A binder for this site on large ribosomal subunit protein mL53, from Aspidochirotida, has to satisfy two kinds of chemistry at once. Aromatic and aliphatic side chains, which favor burial, lie among charged and polar groups, which need new partners once water is pushed aside. The binder here is an antibody Fv with a heavy chain (HC) and a light chain (LC).

Target sequence: MAKRAFEQVSLQFVKQIRLQFCPWEKSAKETRSFFSIIATNKVRETNPNCKFKTEVKHDGSTPQVLIEFDDGKKLLFKSEHLMCKEMVQKFTAIQQQKVAGAVNGGP

Starting binder: VH: EVQLVESGGGLVQPGGSLRLSCAASGYTITSSHMHWVRQAPGKGLEWIGGINAKDGETIFSPKFKGRFTISADTSKNTAYLQMNSLRAEDTAVYYCARDQGYDSLDYWGQGTLVTVSS VL: DIQMTQSPSSLSASVGDRVTITCRASSSDYNVFIHWYQQKPGKAPKLLIYSNFFLFSGVPSRFSGSRSGTDFTLTISSLQPEDFATYYCQQEGSSDTPGTFGQGTKVEIK

Here is the predicted structure of the unmutated complex.
């Protein structure tokens, strides 16, 4: 049931995703889960050019996900208090707005 | 340079006990977790357990609970595996390994052989 | 004594071949994470890939990790002579369940 909500994840128009987390912080769990969804084969195939970068910290830093789109706009999750589902939903909404804009705006 | 050196292996009779040591250098063991993994001759890797050296909390594979214990001495930068009630099937090379996070083991010792034989 | 289901148990390959090794988890949950190790005879294992996808420092880029459902895959894009070894997957433990290793896959020269 919960897994089905993630079937439509796409990286179209996403230039780069950077993940930062400290593995010893409990708050990183939902951030790692978000990453595990967006980095699957099916999702990566939607944009093979999207770059993934990680920074593993050991200093108690709170987790962050920075998503840069092809148009230069950025989405930052300060993901300490976010559920994986919330991050997927917000990311997908923004990504779908860019898909809609590309179709309506033409070349 | 991070380095882990196991010691204390050897020949022991069934029912006996043995304590293995894992001396760490190049980092402080309280900054991460330490795991013990064994490998019987010609066989695969088998996770035994781990310790958070900062607070002493341990976790074990259910197979080893009650017979094996893990401890650490932070003043010596060393972790230990105490093995009791040893059986022939405990014959293996025993490795210690550093956990860089989420059970991913980035540095391993060379291993120490324990042989349980009458 | 449940281990990850790793396949194949062995394979023969030539230098330059693309090699694929699979580890199957019992759960399709998005929070399942797999690490991959290489071990040569008489040596300790070496970490290759952690958390499904991430190349450990110093590991050649011909190694990669991927996931499809319950199948986690290690790929060697062009096998080199130094890649003949045994490969293990390891499922990351959860709060109540310790991590486990797969049975291993021996990659041999054809």
């Amino acid at each position: 049931m919960a897994k089905r909500a993630f079937e439509q994840v796409s990286l179209q128009f996403v230039k780069q995703i950077r993940l930062q987390f400290c593995p010893w912080e409990k708050s990183a769990k939902e951030t790692r889960s978000f990453f595990s969804i967006i980095a699957t084969n099916k999702v990566r195939e939607t944009n093979p050019n999207c770059k993934f970068k990680t920074e593993v910290k050991h200093d108690g830093s709170t987790p962050q996900v920075l998503i840069e789109f092809d148009d230069g706009k950025k989405l930052l999750f300060k993901s300490e208090h976010l559920m994986c589902k919330e991050m997927v939903q917000k990311f997908t909404a923004i990504q779908q707005q860019k898909v809609a804009g590309a179709v309506n705006g033409g070349p | 340079e991070v380095q882990l050196v196991e010691s204390g292996g050897g020949l022991v009779q069934p029912g006996g006990s043995l304590r293995l040591s894992c001396a760490a250098s190049g980092y402080t063991i309280t900054s991460s977790h330490m795991h013990w993994v064994r490998q019987a001759p010609g066989k695969g890797l088998e996770w035994i357990g781990g310790i958070n050296a900062k607070d002493g909390e341990t976790i074990f594979s259910p197979k080893f609970k009650g017979r094996f214990t893990i401890s650490a001495d932070t003043s010596k930068n060393t972790a230990y595996l105490q093995m009791n009630s040893l059986r022939a099937e405990d014959t293996a090379v025993y490795y210690c390994a550093r956990d860089q996070g989420y059970d991913s083991l980035d540095y391993w010792g060379q291993g120490t052989l324990v042989t349980v034989s009458s | 004594d449940i281990q990850m289901t790793q396949s194949p148990s062995s394979l023969s390959a030539s230098v330059g071949d693309r090699v694929t090794i699979t580890c199957r988890a019992s759960s399709s949950d998005y929070n399942v994470f797999i690490h991959w190790y290489q071990q040569k005879p008489g040596k300790a294992p070496k970490l290759l890939i952690y958390s499904n996808f991430f190349l450990f420092s110093g590991v050649p880029s011909r190694f990669s990790g991927s996931r499809s459902g319950t199948d986690f895959t290690l790929t060697i894009s062009s096998l080199q002579p130094e890649d003949f070894a045994t490969y293990y997957c390891q499922q990351e433990g959860s709060s109540d369940t310790p991590g486990t290793f797969g049975q291993g896959t021996k990659v041999e020269i054809k």

Numbering is sequential along each chain rather than by an antibody scheme, and residues without HC or LC belong to the target. All structures and binding changes come from computation, not from the lab. Each trial modifies the baseline, the best design up to that point.

The first trial combines two replacements, HC A53P/Y102G. HC A53, in CDR-H2, has no lasting contact with the target, while HC Y102, in CDR-H3, lies against F21, P23 and R32. The predicted effect on binding is an impairment. No reliable bound arrangement emerges. Glycine gives up a broad ring and proline restricts the backbone, so either could be responsible.

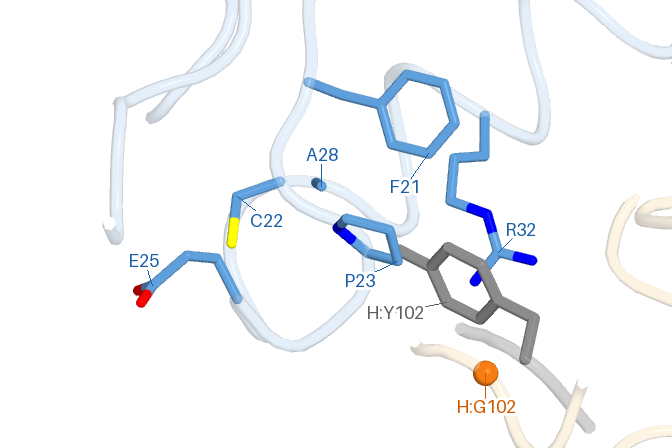
HC Y102G near target F21, P23 and R32, with the old side chain in gray, the new one in orange and target residues in blue. Only one of the repeated predictions is pictured each time, with dashes for its possible hydrogen bonds; some don't hold up in repeat predictions, and the text doesn't count them.

HC H33F changes a CDR-H1 histidine that rests against W24. With this replacement, predicted affinity falls. The model cannot place the variant with confidence. Phenylalanine is aromatic too, but larger and without ring nitrogens, which suggests that aromatic character alone is not enough here.

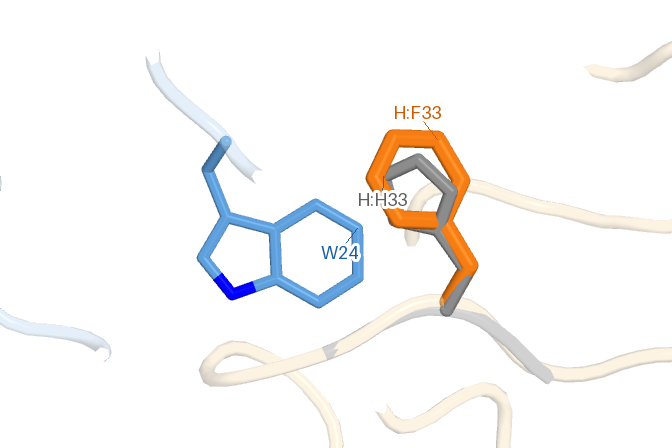
HC H33F beside target W24, with the variant laid onto the earlier pose.

LC N31, in CDR-L1, only grazes S33 and S36 on a target helix. LC N31H yields a binder that is expected to grip less firmly than the baseline. Its position on the target is uncertain, so no contacts explain the loss, though a ring may fit less easily than a small amide.

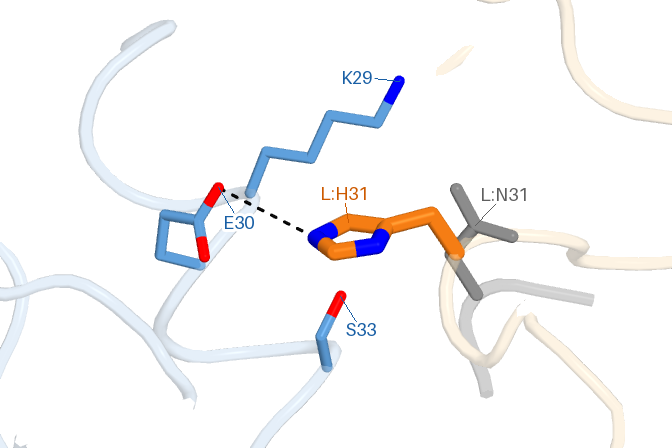
LC N31H with target K29, E30 and S33.

HC S32Y enlarges a CDR-H1 serine that just brushes W24. The computed verdict is an improvement, and this design becomes the baseline. The tyrosine settles against H58 in a target loop. Its ring probably covers surface that serine is too short to reach.

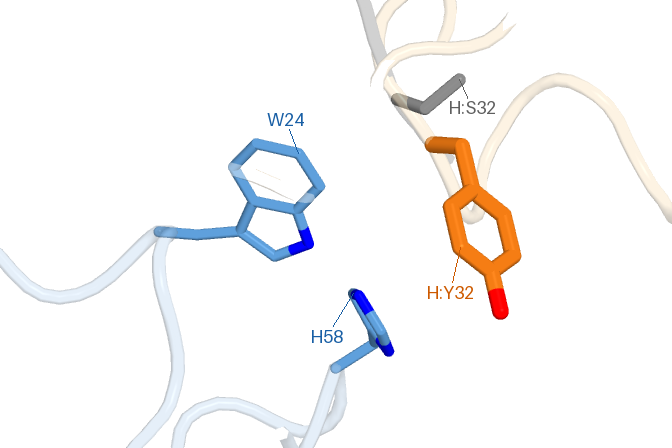
HC S32Y with target W24 and H58.

HC Y32K then exchanges that ring, and its contact with H58, for a flexible, positively charged chain. Modelled affinity drops sharply, and no dependable complex is found. Lysine has length but no flat face, so the advantage of tyrosine over serine seems to involve more than reach.

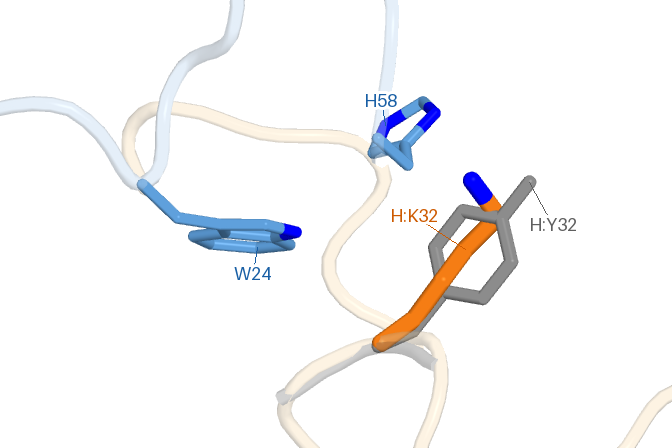
HC Y32K near target W24 and H58, with the variant laid onto the earlier pose.

Next door, HC S31 lightly touches W24 and H58. HC S31D gives a binder predicted to hold about as firmly as the baseline, and it is not kept. The aspartate residue makes a backbone hydrogen bond to W24. Such a bond may do little more than replace one with water.

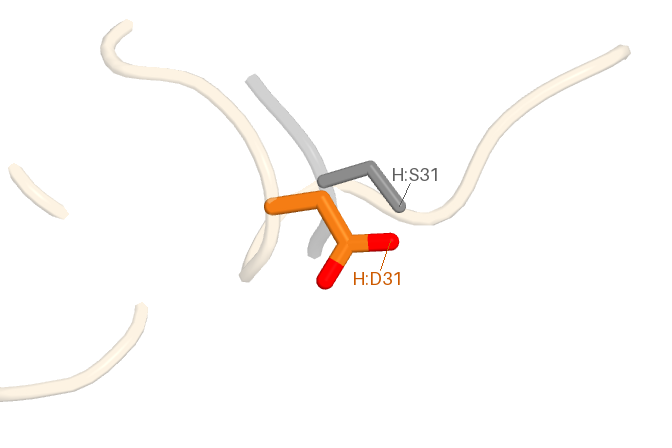
HC S31D, with no target residue close enough to be drawn.

LC N31H is tried on the baseline carrying HC Y32, where the asparagine skims S33. The prediction is weaker binding. The histidine leans on K29 and hydrogen-bonds to S33, but neighboring LC Y30 loses its backbone hydrogen bond to S36. The local gain may come at the expense of how the loop sits on the helix.

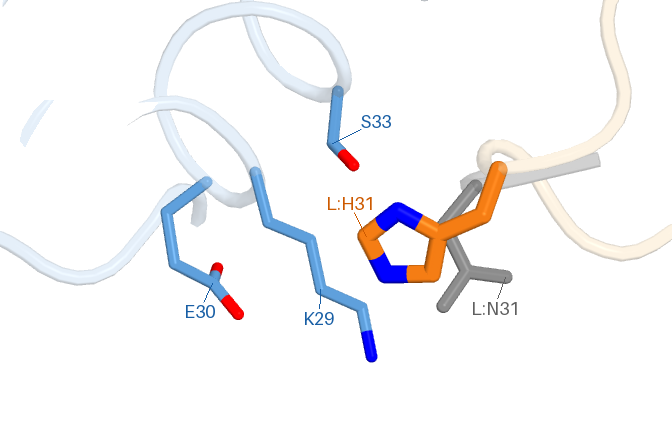
LC N31H beside target K29, E30 and S33.

LC F53I alters a CDR-L2 phenylalanine that lies over S36, A39 and T40. Predicted affinity rises, and the replacement joins the baseline. Isoleucine instead meets F35 and F52, while LC F54 gains contact with F52 and LC Y50 with T54. A compact, branched side chain probably lets this region nestle closer to where the target's helix meets its strand. A smaller hydrophobic residue can be the better fit.

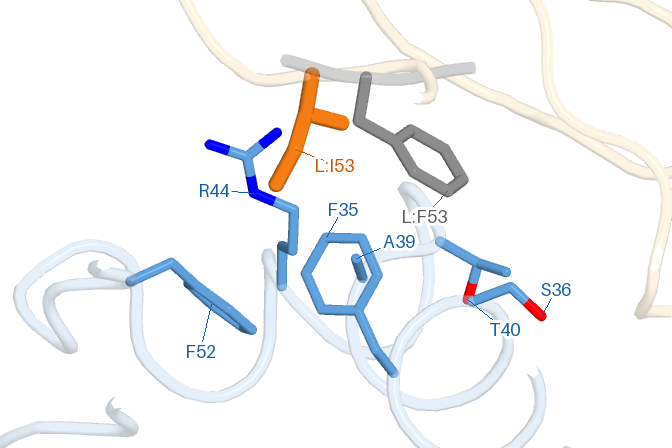
LC F53I among target F35, S36, A39, T40, R44 and F52.

HC H33A trims the histidine that lies against W24 to a methyl group. The resulting binder is expected to grip far less firmly than the baseline, and it has no well-defined placement. Alanine presumably leaves the tryptophan poorly supported. Since phenylalanine also falls short, both the size and the polarity of histidine may matter.

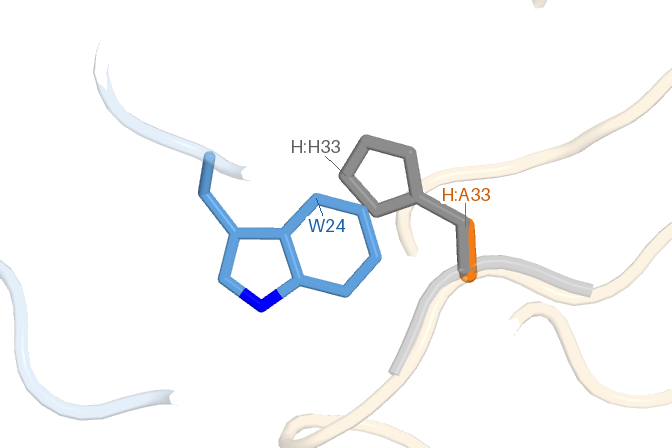
HC H33A beside target W24, with the variant laid onto the earlier pose.

LC S51R replaces a CDR-L2 serine that hydrogen-bonds to R32. The model predicts a severe impairment and offers no trustworthy complex. A small hydroxyl can accept a hydrogen bond from arginine, whereas a second arginine would likely crowd and repel it.

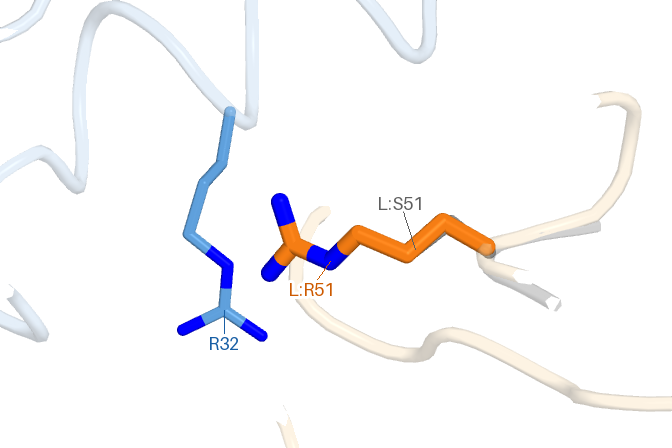
LC S51R with target R32.

In HC S31D/Q100Y, the serine is in glancing contact with W24 and H58, and the CDR-H3 glutamine has a backbone hydrogen bond to H58. Computed affinity rises, and both replacements are carried forward. HC D31 again forms its backbone bond to W24, while HC Y100 keeps the bond to H58 and packs against V56 and H58. HC Y32 and HC D99 gain contact with W24, as does LC Y30 with S36. Added ring packing is a plausible cause, since HC S31D alone made little difference earlier. However, HC Q100Y is not tested alone, so the credit belongs to the pair.

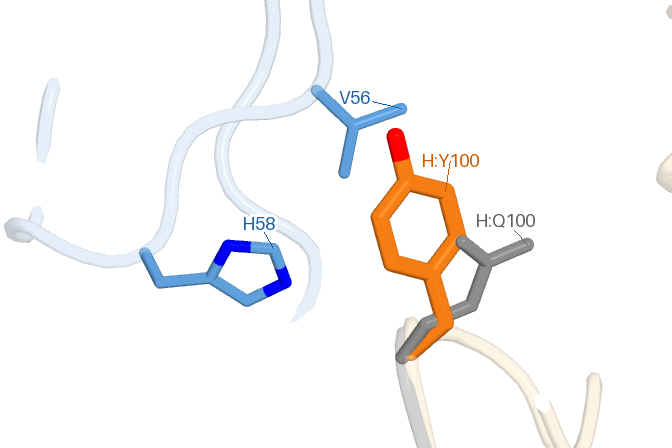
HC Q100Y with target V56 and H58.

LC E92, in CDR-L3, forms a salt bridge with R32. LC E92M produces a binder with a much weaker predicted grip than the baseline. No convincing bound pose remains. Methionine is similar in length but uncharged, so the arginine probably needs a countercharge when the binder covers it.

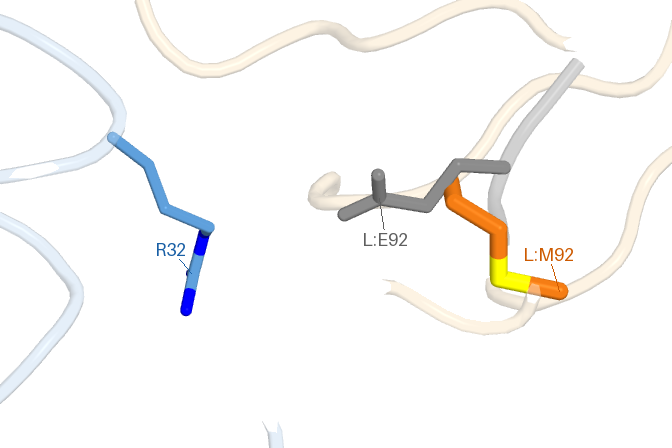
LC E92M with target R32.

HC Y102F removes only the hydroxyl from the ring that contacts F21, P23 and R32. Binding is predicted to suffer. Phenylalanine keeps those same partners, and LC R67 even gains a hydrogen bond to S36, so the contacts do not explain the result. The hydroxyl may suit the partly polar surroundings.

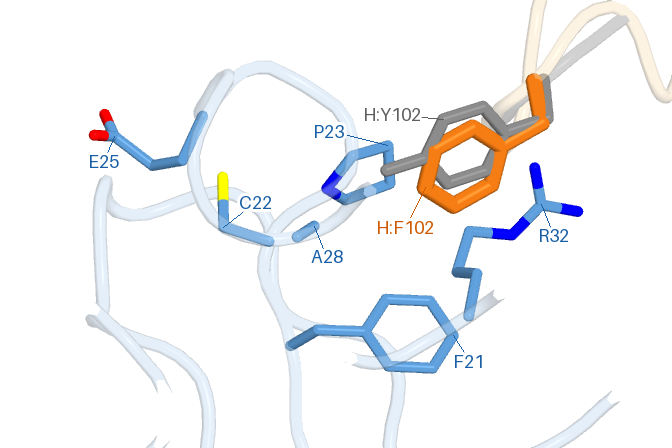
HC Y102F with target F21, C22, P23, E25, A28 and R32.

LC N31H is applied to the current baseline, in which the asparagine hydrogen-bonds to S33. Modelled affinity falls. Histidine keeps that bond and packs against K29 and S33, and LC R67 picks up a bond to S36. Yet LC Y30 loses touch with T40, LC F33 with F35, and LC F54 with K53. As before, the ring seems to unsettle its neighbors, so a replacement has to be judged across the whole interface.

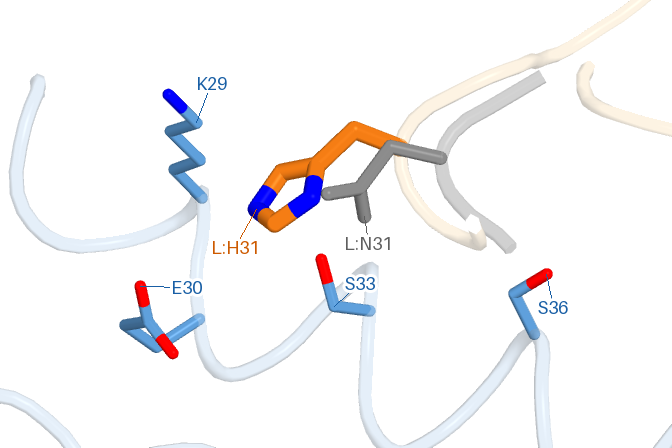
LC N31H with target K29, E30, S33 and S36.

HC D99N turns a CDR-H3 carboxylate that sits against W24 into an amide of nearly the same shape. The variant is expected to hold the target far more loosely than the baseline. The asparagine has no stable target contact, and the binder shifts. HC Y100 loses its hold on H58, and HC Y102 trades packing on P23 for a backbone hydrogen bond, while LC Y30 moves onto S33 and C84. The aspartate may help organize CDR-H3, though that role is only an inference.

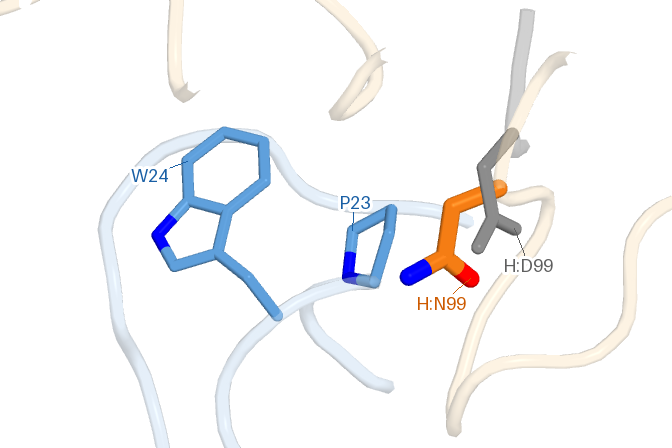
HC D99N near target P23 and W24.

HC H33G removes the side chain that meets W24 altogether. The predicted result is a large impairment. Glycine scarcely reaches the tryptophan, HC D99 loses it too, and farther away LC Y30 and LC F54 let go of T40 and K53. Together with the alanine and phenylalanine variants, this suggests that histidine provides a specific fit on which other contacts depend.

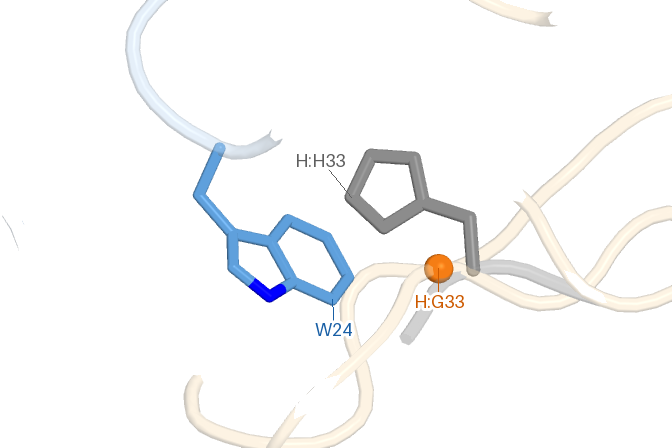
HC H33G beside target W24.

LC Y30P replaces a CDR-L1 tyrosine that lies against K3, F6, S36, I37 and T40 and hydrogen-bonds to E7, to the backbone of K3 and, through a backbone bond, to S36. Computed affinity falls steeply. Proline is left with a backbone bond to S33, and the binder repositions. HC Y102 gains bonds to the backbone of C22 and P23, and HC D103 forms a salt bridge with K26, but HC D31, HC Y32 and HC Y100 lose contacts with W24, H58 and V56, respectively. The tyrosine probably anchors the pose, although proline's backbone constraint may add to the damage.

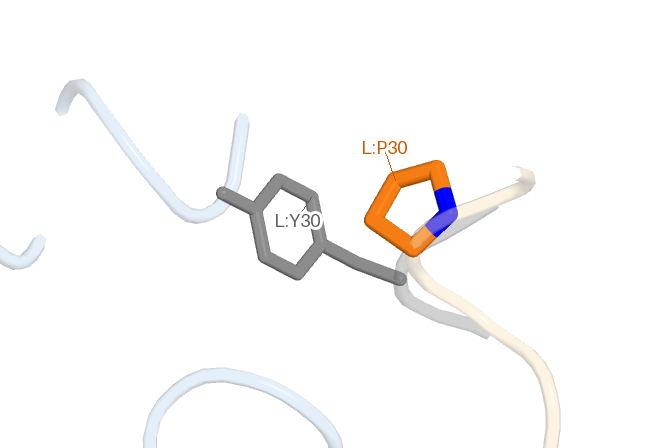
LC Y30P, with the old binder laid onto the new pose and no target residue close enough to be drawn.

The best design overall carries HC S31D/S32Y/Q100Y and LC F53I. It is predicted to bind far better than the starting antibody, with a confidently modelled interface.

Final binder: VH: EVQLVESGGGLVQPGGSLRLSCAASGYTITDYHMHWVRQAPGKGLEWIGGINAKDGETIFSPKFKGRFTISADTSKNTAYLQMNSLRAEDTAVYYCARDYGYDSLDYWGQGTLVTVSS VL: DIQMTQSPSSLSASVGDRVTITCRASSSDYNVFIHWYQQKPGKAPKLLIYSNIFLFSGVPSRFSGSRSGTDFTLTISSLQPEDFATYYCQQEGSSDTPGTFGQGTKVEIK

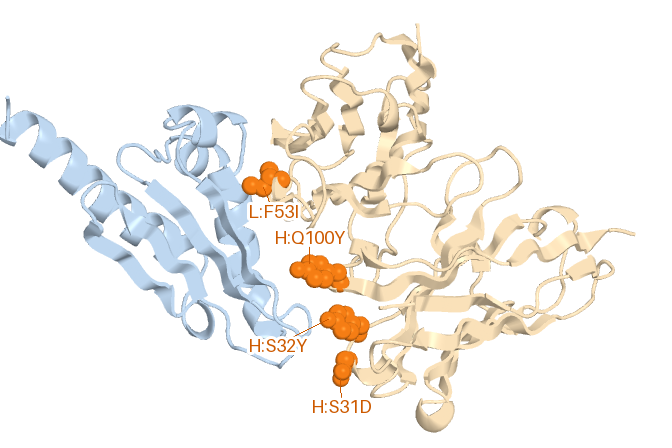
The whole final complex, with the target in pale blue, the binder in pale orange and the side chains that differ from the start as orange spheres.

For this target, the predictions favor rings around W24, V56 and H58: histidine at HC 33, tyrosine at HC 32, and tyrosine at HC 100 as tested together with HC D31. They also favor aspartate at HC 99, beside W24. Target R32 is best served by an acid at LC 92, a small hydrogen-bonding residue at LC 51 and tyrosine at HC 102, which also covers F21 and P23. On the helices, the preferred residues are tyrosine at LC 30 and asparagine at LC 31. The hydrophobic patch at F35 and F52 suits a branched isoleucine at LC 53 beside the ring of LC F54.

The predictions argue against neutralizing HC D99 or LC E92, placing a positive charge at HC 32 or LC 51, stripping the rings from HC H33 or LC Y30, and putting histidine at LC 31. Even modest changes, such as phenylalanine at HC 33 or HC 102, carry a predicted cost. New contacts appear most useful when they leave the existing anchors in place.